The starting design is a 115-residue nanobody docked against uL24, a protein of the large ribosomal subunit in Archaea.

Target: MSSSKKPGKQRKARMLASLKDRANFAKAHASKELRKELKRRSIALRKGDSVKVLRGFHKKFSGKVSGIDRKKSRVFIEGLKLKKSDGTEKPLGMEASTLLVTDVDRSDERRFKALKGK

Starting nanobody: EVQLVESGGGLVQTGDSLRLSCAASGSIFSGNNVAWFRQAPGKQRELVARVASDGETDYADFAKVRFTISRDTAKQTVYLQMSSLRPEDTAVYYCAVFERGTEYWGQGTQVTVSS

Backbone model:
Amino acid sequence: MSSSKKPGKQRKARMLASLKDRANFAKAHASKELRKELKRRSIALRKGDSVKVLRGFHKKFSGKVSGIDRKKSRVFIEGLKLKKSDGTEKPLGMEASTLLVTDVDRSDERRFKALKGK
Amino acid sequence: EVQLVESGGGLVQTGDSLRLSCAASGSIFSGNNVAWFRQAPGKQRELVARVASDGETDYADFAKVRFTISRDTAKQTVYLQMSSLRPEDTAVYYCAVFERGTEYWGQGTQVTVSS
């Protein structure tokens, strides 16, 4: 489903989210392999993480996270775009809940250390 | 380049049925996710119905009982059969396809339901 599945219930869930919980909109479930490595069921996404779209209009698309808009709870993936009628293209934002993290970017050692619980 | 053309919109009365069609150039509907969305005045665009590449369908709650999406790959056409129309269904209806990372949209067809 797109960004507005069961519209009333989706909006209600977001309206009930506290400010503390808004960072969790960018969390996605980890793959089985990644869960074994990191001992985590979900991971807060960052640029460079590899993801796969599990459901909705964009199901089966995969790629690296190119950016995250935490204010609007949107995740952008390389190559995922909209072709407008005037021929221009713009990136598409995805809900993190529709994504599976297949690998994490490891270039930030402080982040990776924290993910492993060290 | 993918072109999608919606048709079948119009002015109808509460309770009427209407079938929207979306025609495409090429074979775009044979293996891709296809969907209908709608946008009412002053509202955000919302999913109405989707048919996935494997044939699985999903519907918004408001559409589950009253609307049916279908695909005719031979004609490269996707349909939205709408029944028991209500004034709240008044909107521009858009056909969209997702192919290889790119989302393509038609120009939309207006559906107006009078009370």
């Amino acid at each position: 489903m797109s960004s507005s599945k069961k519209p009333g219930k989706q909006r209600k869930a977001r309206m009930l989210a506290s400010l503390k919980d808004r960072a969790n909109f960018a969390k996605a479930h980890a793959s089985k392999e990644l869960r074994k490595e990191l001992k985590r069921r979900s991971i807060a996404l960052r640029k460079g993480d590899s993801v796969k779209v599990l459901r909705g209009f964009h199901k089966k698309f995969s790629g690296k996270v190119s950016g995250i808009d935490r204010k609007k709870s949107r995740v952008f993936i390389e190559g995922l775009k909209l072709k407008k009628s005037d021929g221009t293209e713009k990136p598409l934002g995805m809900e993190a809940s529709t994504l599976l993290v297949t690998d994490v970017d490891r270039s930030d050692e402080r982040r990776f250390k924290a993910l492993k619980g060290k | 380049e993918v072109q999608l053309v919606e048709s079948g919109g119009g002015l109808v009365q509460t309770g009427d049925s209407l079938r929207l069609s979306c025609a495409a150039s090429g074979s775009i509907f044979s293996g891709n996710n296809v969907a209908w969305f709608r946008q009412a005045p002053g509202k955000q665009r919302e999913l109405v119905a989707r048919v996935a590449s494997d044939g699985e369908t999903d519907y918004a709650d408001f559409a589950k009982v009253r609307f049916t999406i279908s695909r005719d790959t031979a004609k490269q056409t996707v349909y939205l059969q709408m029944s028991s129309l209500r004034p709240e269904d008044t909107a521009v209806y858009y056909c969209a396809v997702f192919e290889r990372g790119t989302e393509y949209w038609g120009q939309g067809t207006q559906v107006t339901v009078s009370s």

Residues are numbered sequentially along each chain, with no antibody numbering scheme. Every structure and binding effect here comes from evaluating computer models, and none was measured.

The nanobody's CDR3 runs alongside a target strand, making backbone hydrogen bonds to K81 and K83. Target F57 projects from a nearby loop and meets side chains from all three CDRs, while the nanobody's framework W105 rests on target L82. Each step swaps one or more nanobody residues in the parent sequence, the best design so far.

Step 1 is G101->V, at a CDR3 glycine whose backbone hydrogen-bonds to target K81. Which way does affinity shift?

Prediction: Sharply downward. The model no longer places the nanobody with confidence. Glycine fits tight spaces and unusual backbone angles, and branched valine may prevent the loop from pairing with the target strand.

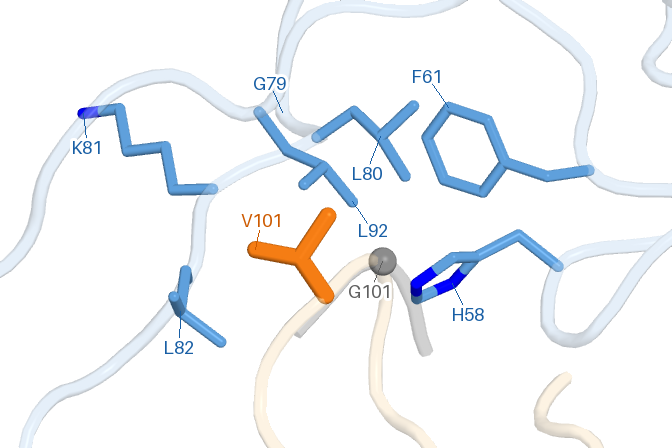
G101->V near target L80, K81 and L82, with the old side chain gray, the new one orange and target residues blue. Throughout, dashed lines are the polar contacts of just the one model drawn; the text goes by what most predictions agree on, which may be fewer bonds.

Step 2 is E56->G, in CDR2, where the glutamate forms a salt bridge with target K59. Does it help or hurt?

Prediction: Neither, so the parent stays. Glycine makes no lasting contact, which suggests the bridge adds little, as is common for charge pairs exposed to water.

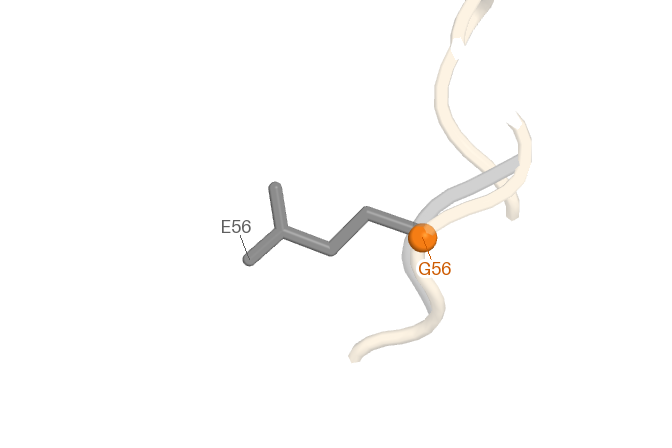
E56->G, with no target residue near enough to draw.

Step 3 is S53->N, at a CDR2 serine that grazes target K60. Does the complex become less stable?

Prediction: No, stability is about the same, and the swap is dropped. Asparagine finds no steady partner, so this position seems peripheral.

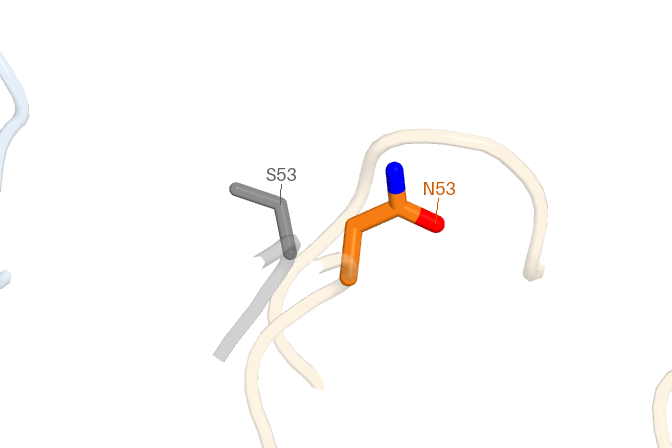
S53->N, with no target residue within drawing range.

Step 4 combines A35->S, A96->K and E103->F. Both alanines, in CDR1 and CDR3, lie against target F57. CDR3's E103 touches target F57, L82 and L92, hydrogen-bonds to H58, and pairs its backbone with K81 and K83. How does binding change?

Prediction: It erodes badly, leaving no reliable pose. Lysine may crowd the F57 ring, and phenylalanine cannot reproduce glutamate's bond to H58, but no swap can be singled out.

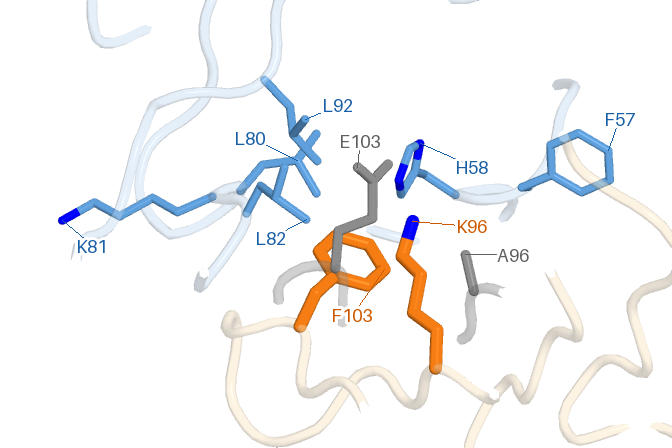
E103->F and A96->K near target F57, H58 and L82.

Step 5 combines N33->D, R50->S and V97->L. N33 in CDR1 lies against target F57 and hydrogen-bonds to its backbone. R50 in CDR2 touches target G56 and F57 and bonds to the G56 backbone. V97 in CDR3 only brushes F57. True or false: binding changes very little?

Prediction: False; binding improves, and this becomes the parent sequence. The new residues only skim F57, but the pose shifts and the nanobody's W105 gains a backbone hydrogen bond with target K83. Extending the strand pairing may outweigh the lost bonds, and less positive charge may suit this lysine-rich target. The credit belongs to the group.

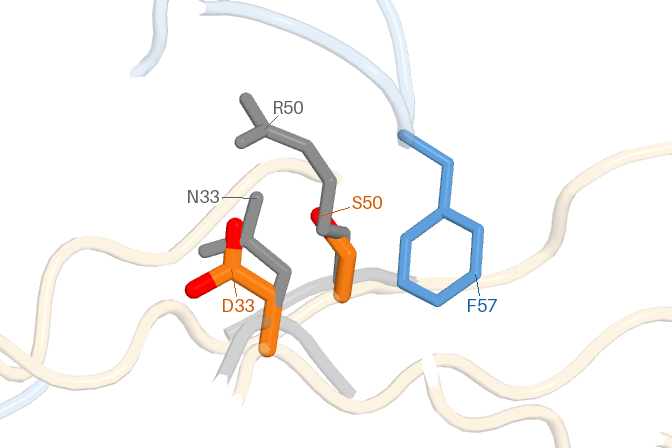
N33->D and R50->S beside target F57.

Step 6 combines D33->Y, D54->S and R100->Q. D33 grazes target F57, CDR2's D54 has no steady contact, and CDR3's R100 brushes target F61 and G79. Would you agree that this variant binds better?

Prediction: Disagree; it binds far worse, with no dependable placement. Tyrosine could be too bulky beside F57, though the other swaps may contribute.

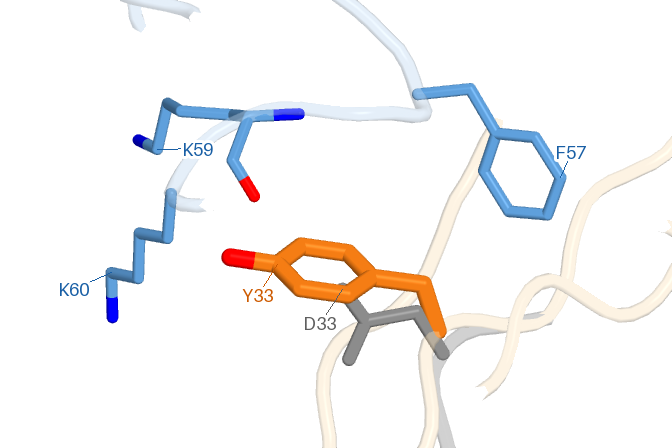
D33->Y near target F57, K59 and K60.

Step 7 is S50->K, where the serine lightly touches target F57. In which direction does affinity move?

Prediction: Steeply downward, and the docking becomes uncertain. Lysine may sit poorly near target K59 in the shifted pose. Yet the starting design accommodated arginine here, so length and charge alone are an incomplete explanation.

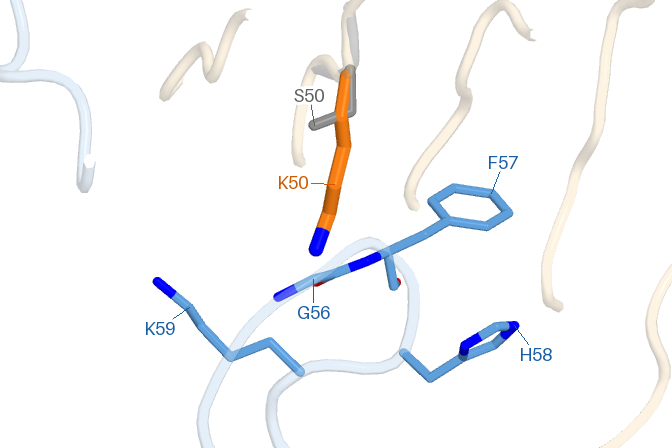
S50->K beside target G56, F57, H58 and K59.

Step 8 combines D33->W, G55->T and G101->M. D33 skims target F57, CDR2's G55 has no lasting partner, and G101 bonds to the backbone of target K81. Do these swaps help or hurt?

Prediction: They hurt greatly, and no convincing complex emerges. Losing G101 is a plausible cause, given step 1, but tryptophan adds considerable bulk too.

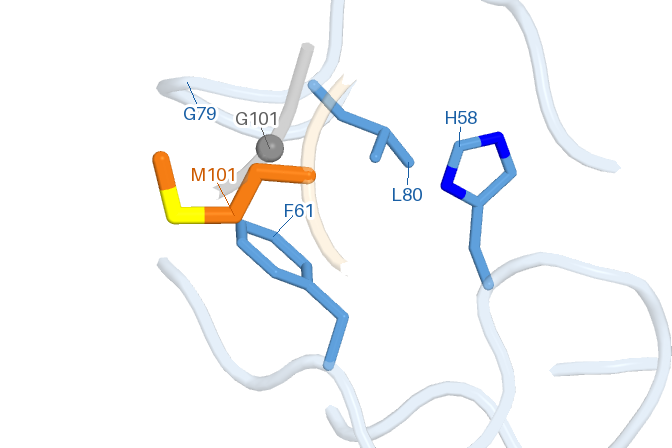
G101->M near target H58, F61, G79 and L80.

Step 9 combines D58->S, F98->G and T102->V. CDR2's D58 makes no steady contact. In CDR3, F98 nestles among target F57, H58, F61 and L80, and T102 leans on target K81. Is the association less stable?

Prediction: Yes, much less, with no trustworthy pose. Removing the F98 ring probably leaves a largely hydrophobic patch uncovered, although that swap is not tested alone.

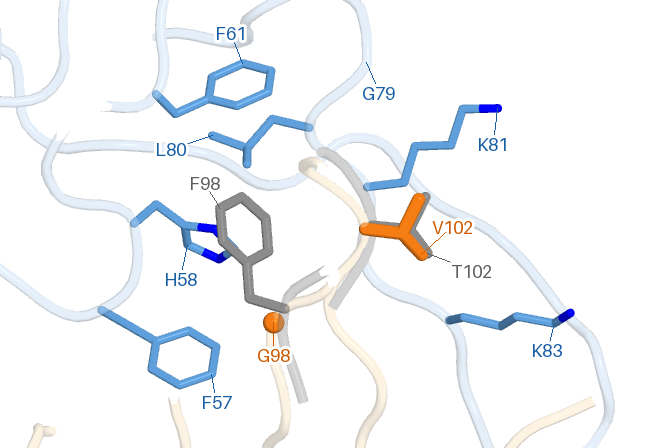
F98->G and T102->V near target F57, F61, L80 and K81.

Step 10 is L97->D, where the leucine makes only glancing contact with target F57. What happens to binding?

Prediction: It erodes, so the parent stays. Aspartate grazes F57 just as leucine does, leaving the contacts uninformative. A short, charged side chain may support the base of CDR3 less well than a hydrophobic one.

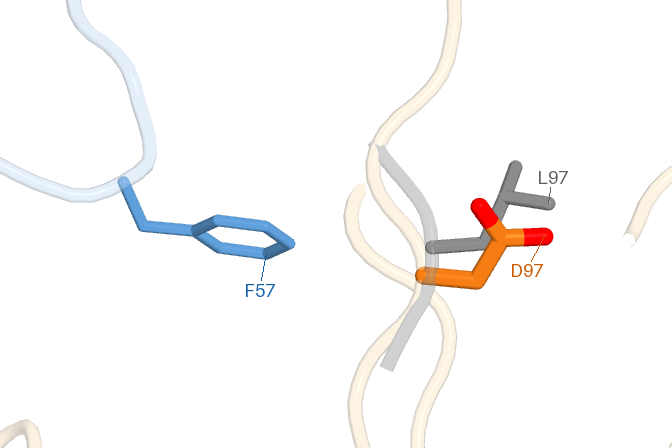
L97->D beside target F57.

Step 11 is D54->G, at a CDR2 position with no regular target contact. True or false: binding hardly changes?

Prediction: True, and the swap is not kept. Glycine also stays clear of the target, again suggesting that this part of CDR2 contributes little.

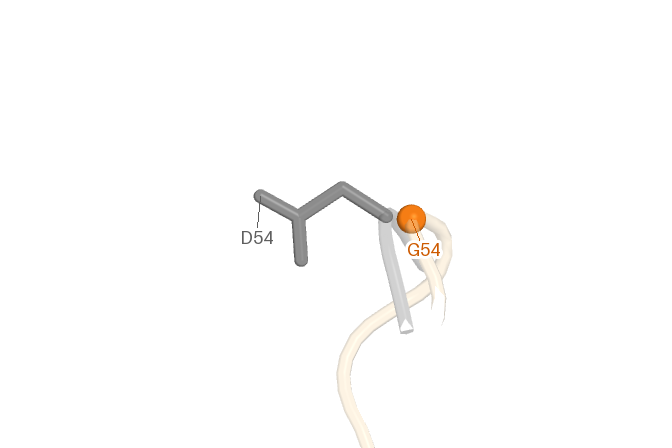
D54->G, with no target residue close enough to show.

Step 12 is V34->M, at a CDR1 valine that brushes target F57. The claim is that this variant binds better. Agree or disagree?

Prediction: Agree, and it becomes the parent sequence. Methionine still only brushes F57, so direct contact does not explain the gain. This position usually faces a nanobody's core, where a longer side chain might settle the neighboring binding residues.

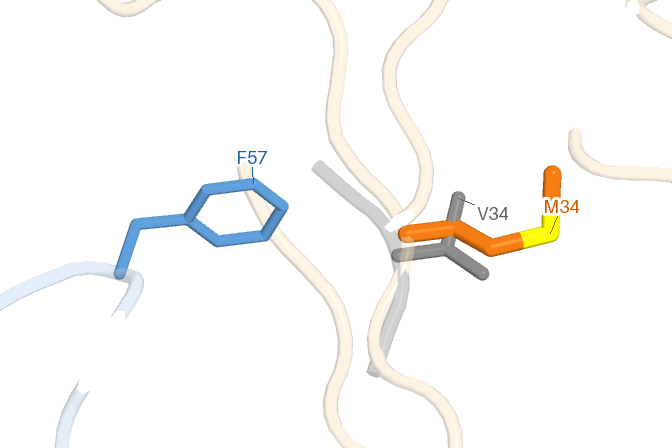
V34->M near target F57.

Step 13 combines D33->L, T102->H and E103->H. In the current parent, D33 rests against target F57 and T102 against K81. E103 retains its bonds to target H58, K81 and K83 and its contacts with F57, L82 and L92. Where does affinity go?

Prediction: Far down, with no well-defined pose. Adjacent histidine rings may disturb the strand pairing, but their effect cannot be separated from leucine's.

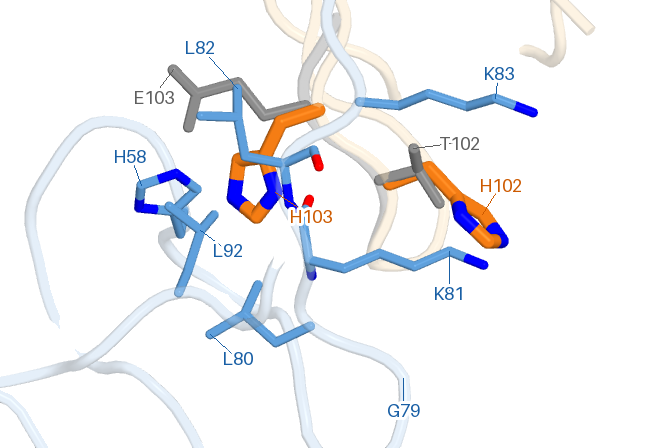
E103->H and T102->H near target H58, K81, L82 and K83.

Step 14 is T102->R alone, replacing the threonine that lies against target K81. Does it help or hurt?

Prediction: It hurts severely, and the model cannot settle on a placement. Threonine favors an extended backbone, whereas arginine brings a long, positive side chain near target K81 and K83. Both lost shape and repulsion could matter.

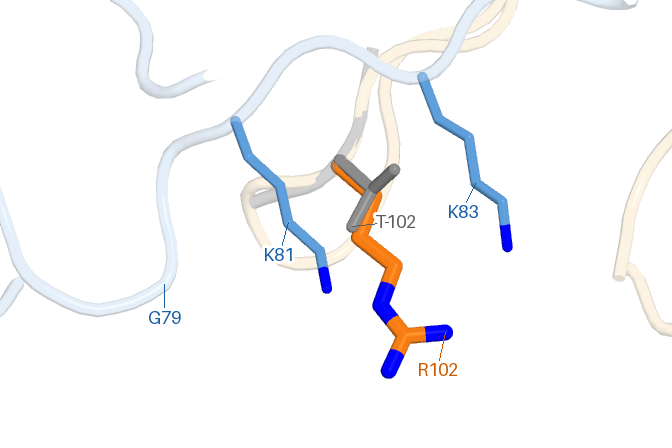
T102->R near target G79, K81 and K83.

Step 15 combines S50->W, A96->W and E103->Q. S50 grazes target F57, A96 sits against it, and E103 links target H58 with the K81 to K83 strand. Does the complex lose stability?

Prediction: Yes, a great deal, and its arrangement is uncertain. The tryptophans may fill the space F57 needs. Glutamine also removes a negative charge, with an effect that remains unresolved.

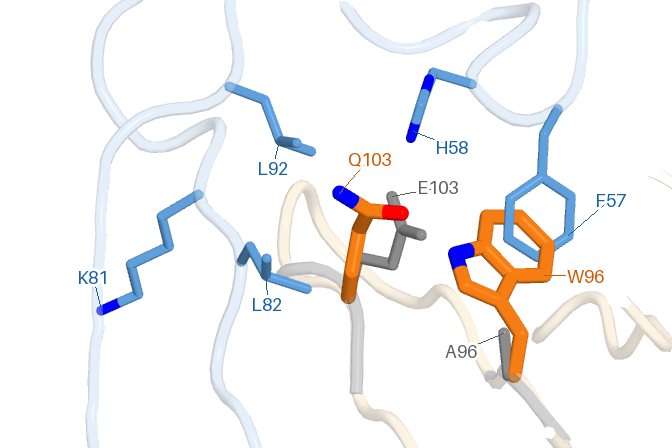
E103->Q and A96->W near target F57, H58 and L82.

Step 16 combines D33->Y, F98->Y and G101->Q. D33 contacts target F57, F98 covers the patch of F57, H58, F61 and L80, and G101 pairs with K81. How does binding respond?

Prediction: It erodes heavily, without a credible pose. The G101 replacement is again a suspect, so this says little about either tyrosine.

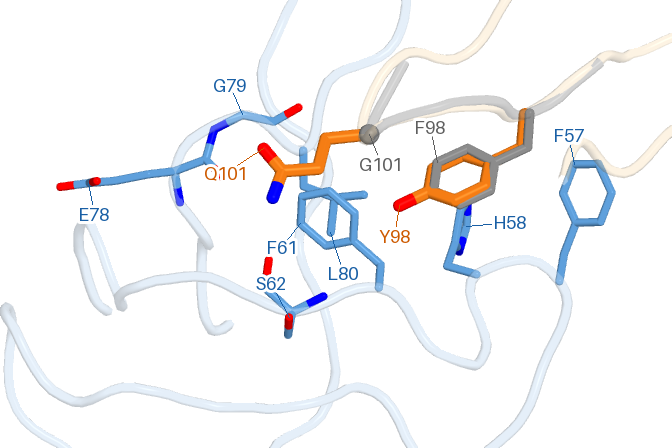
F98->Y and G101->Q near target F57, H58, F61 and L80.

Step 17 combines F98->Y, G101->L and E103->A, all in CDR3. F98 touches the target patch around F61, G101 bonds to K81, and E103 bonds to H58, K81 and K83. True or false: binding changes very little?

Prediction: False; it deteriorates sharply, and the docking is unreliable. Alanine cannot reach H58, leucine may distort the loop, and tyrosine adds a hydroxyl to a greasy site. Any of these could contribute.

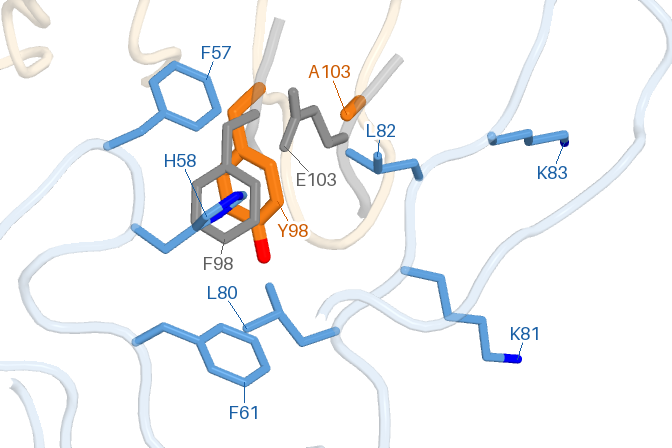
E103->A and F98->Y near target F57, H58, F61 and K81.

Step 18 is L97->Y, at the leucine that skims target F57. Would you agree that the variant is a better binder?

Prediction: Agree; it binds far better and becomes the parent sequence. The contacts do not explain why. Tyrosine barely reaches F57, the nanobody's A96 and E103 stop packing against that ring, and its E1 loses a salt bridge with target K83. A large aromatic side chain may brace CDR3, which would fit aspartate's poorer showing here.

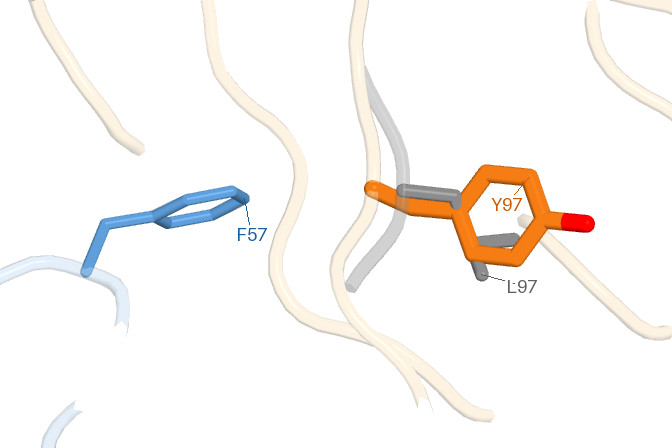
L97->Y beside target F57.

Step 19 is F98->W, at the ring that lies among target F57, H58, F61 and L80. Which way does affinity shift?

Prediction: Strongly downward, so the parent stays. Tryptophan touches the same target residues, but its larger ring may fit them less comfortably. Keeping the same neighbors does not guarantee equally good packing.

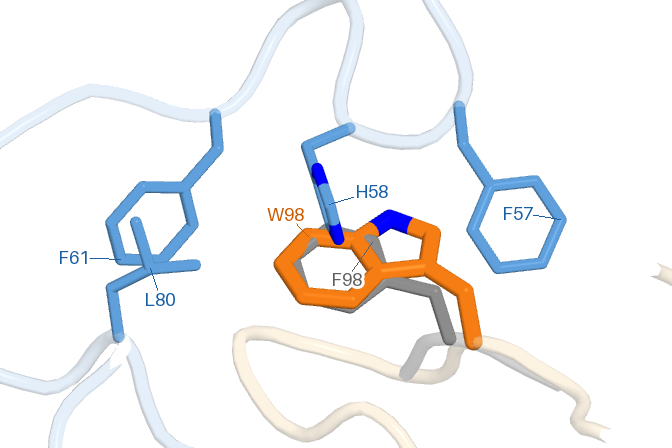
F98->W among target F57, H58, F61 and L80.

The best design comes from step 18 and carries N33->D, V34->M, R50->S and V97->Y, the last by way of leucine. Its interface is modelled with confidence, and it is predicted to bind far better than the start.

Final nanobody: EVQLVESGGGLVQTGDSLRLSCAASGSIFSGNDMAWFRQAPGKQRELVASVASDGETDYADFAKVRFTISRDTAKQTVYLQMSSLRPEDTAVYYCAYFERGTEYWGQGTQVTVSS

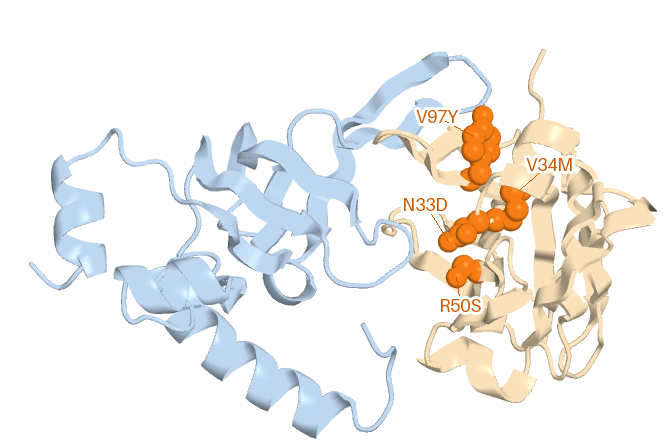
The final complex, with the target pale blue, the nanobody pale orange and side chains that differ from the start as orange spheres.

For this target, the predictions favor a binder that pairs with an exposed strand and fits closely around F57. The nanobody's G101, E103 and W105 supply backbone bonds to target K81 and K83. Glycine is preferred at 101 and compact threonine at 102. E103 also bonds to target H58 and touches L82 and L92, though it is never changed alone. Y104 rests on target K83, and W105 on L82 and K84.

The nanobody's A35 and F37 cradle target F57, while F98 covers the patch running from that ring through H58 and F61 to L80. Phenylalanine is the favored size at 98. Behind these contacts, the models prefer methionine at 34 and tyrosine at 97, with aspartate at 33 and serine at 50 supported only as part of a group.

The predictions argue against valine at 101, tryptophan at 98, aspartate at 97, lysine at 50 and arginine at 102. Bulky residues at 33 and 96 look risky, though only in combined swaps, and the changes tried at CDR2 positions 53, 54 and 56 make little predicted difference on their own.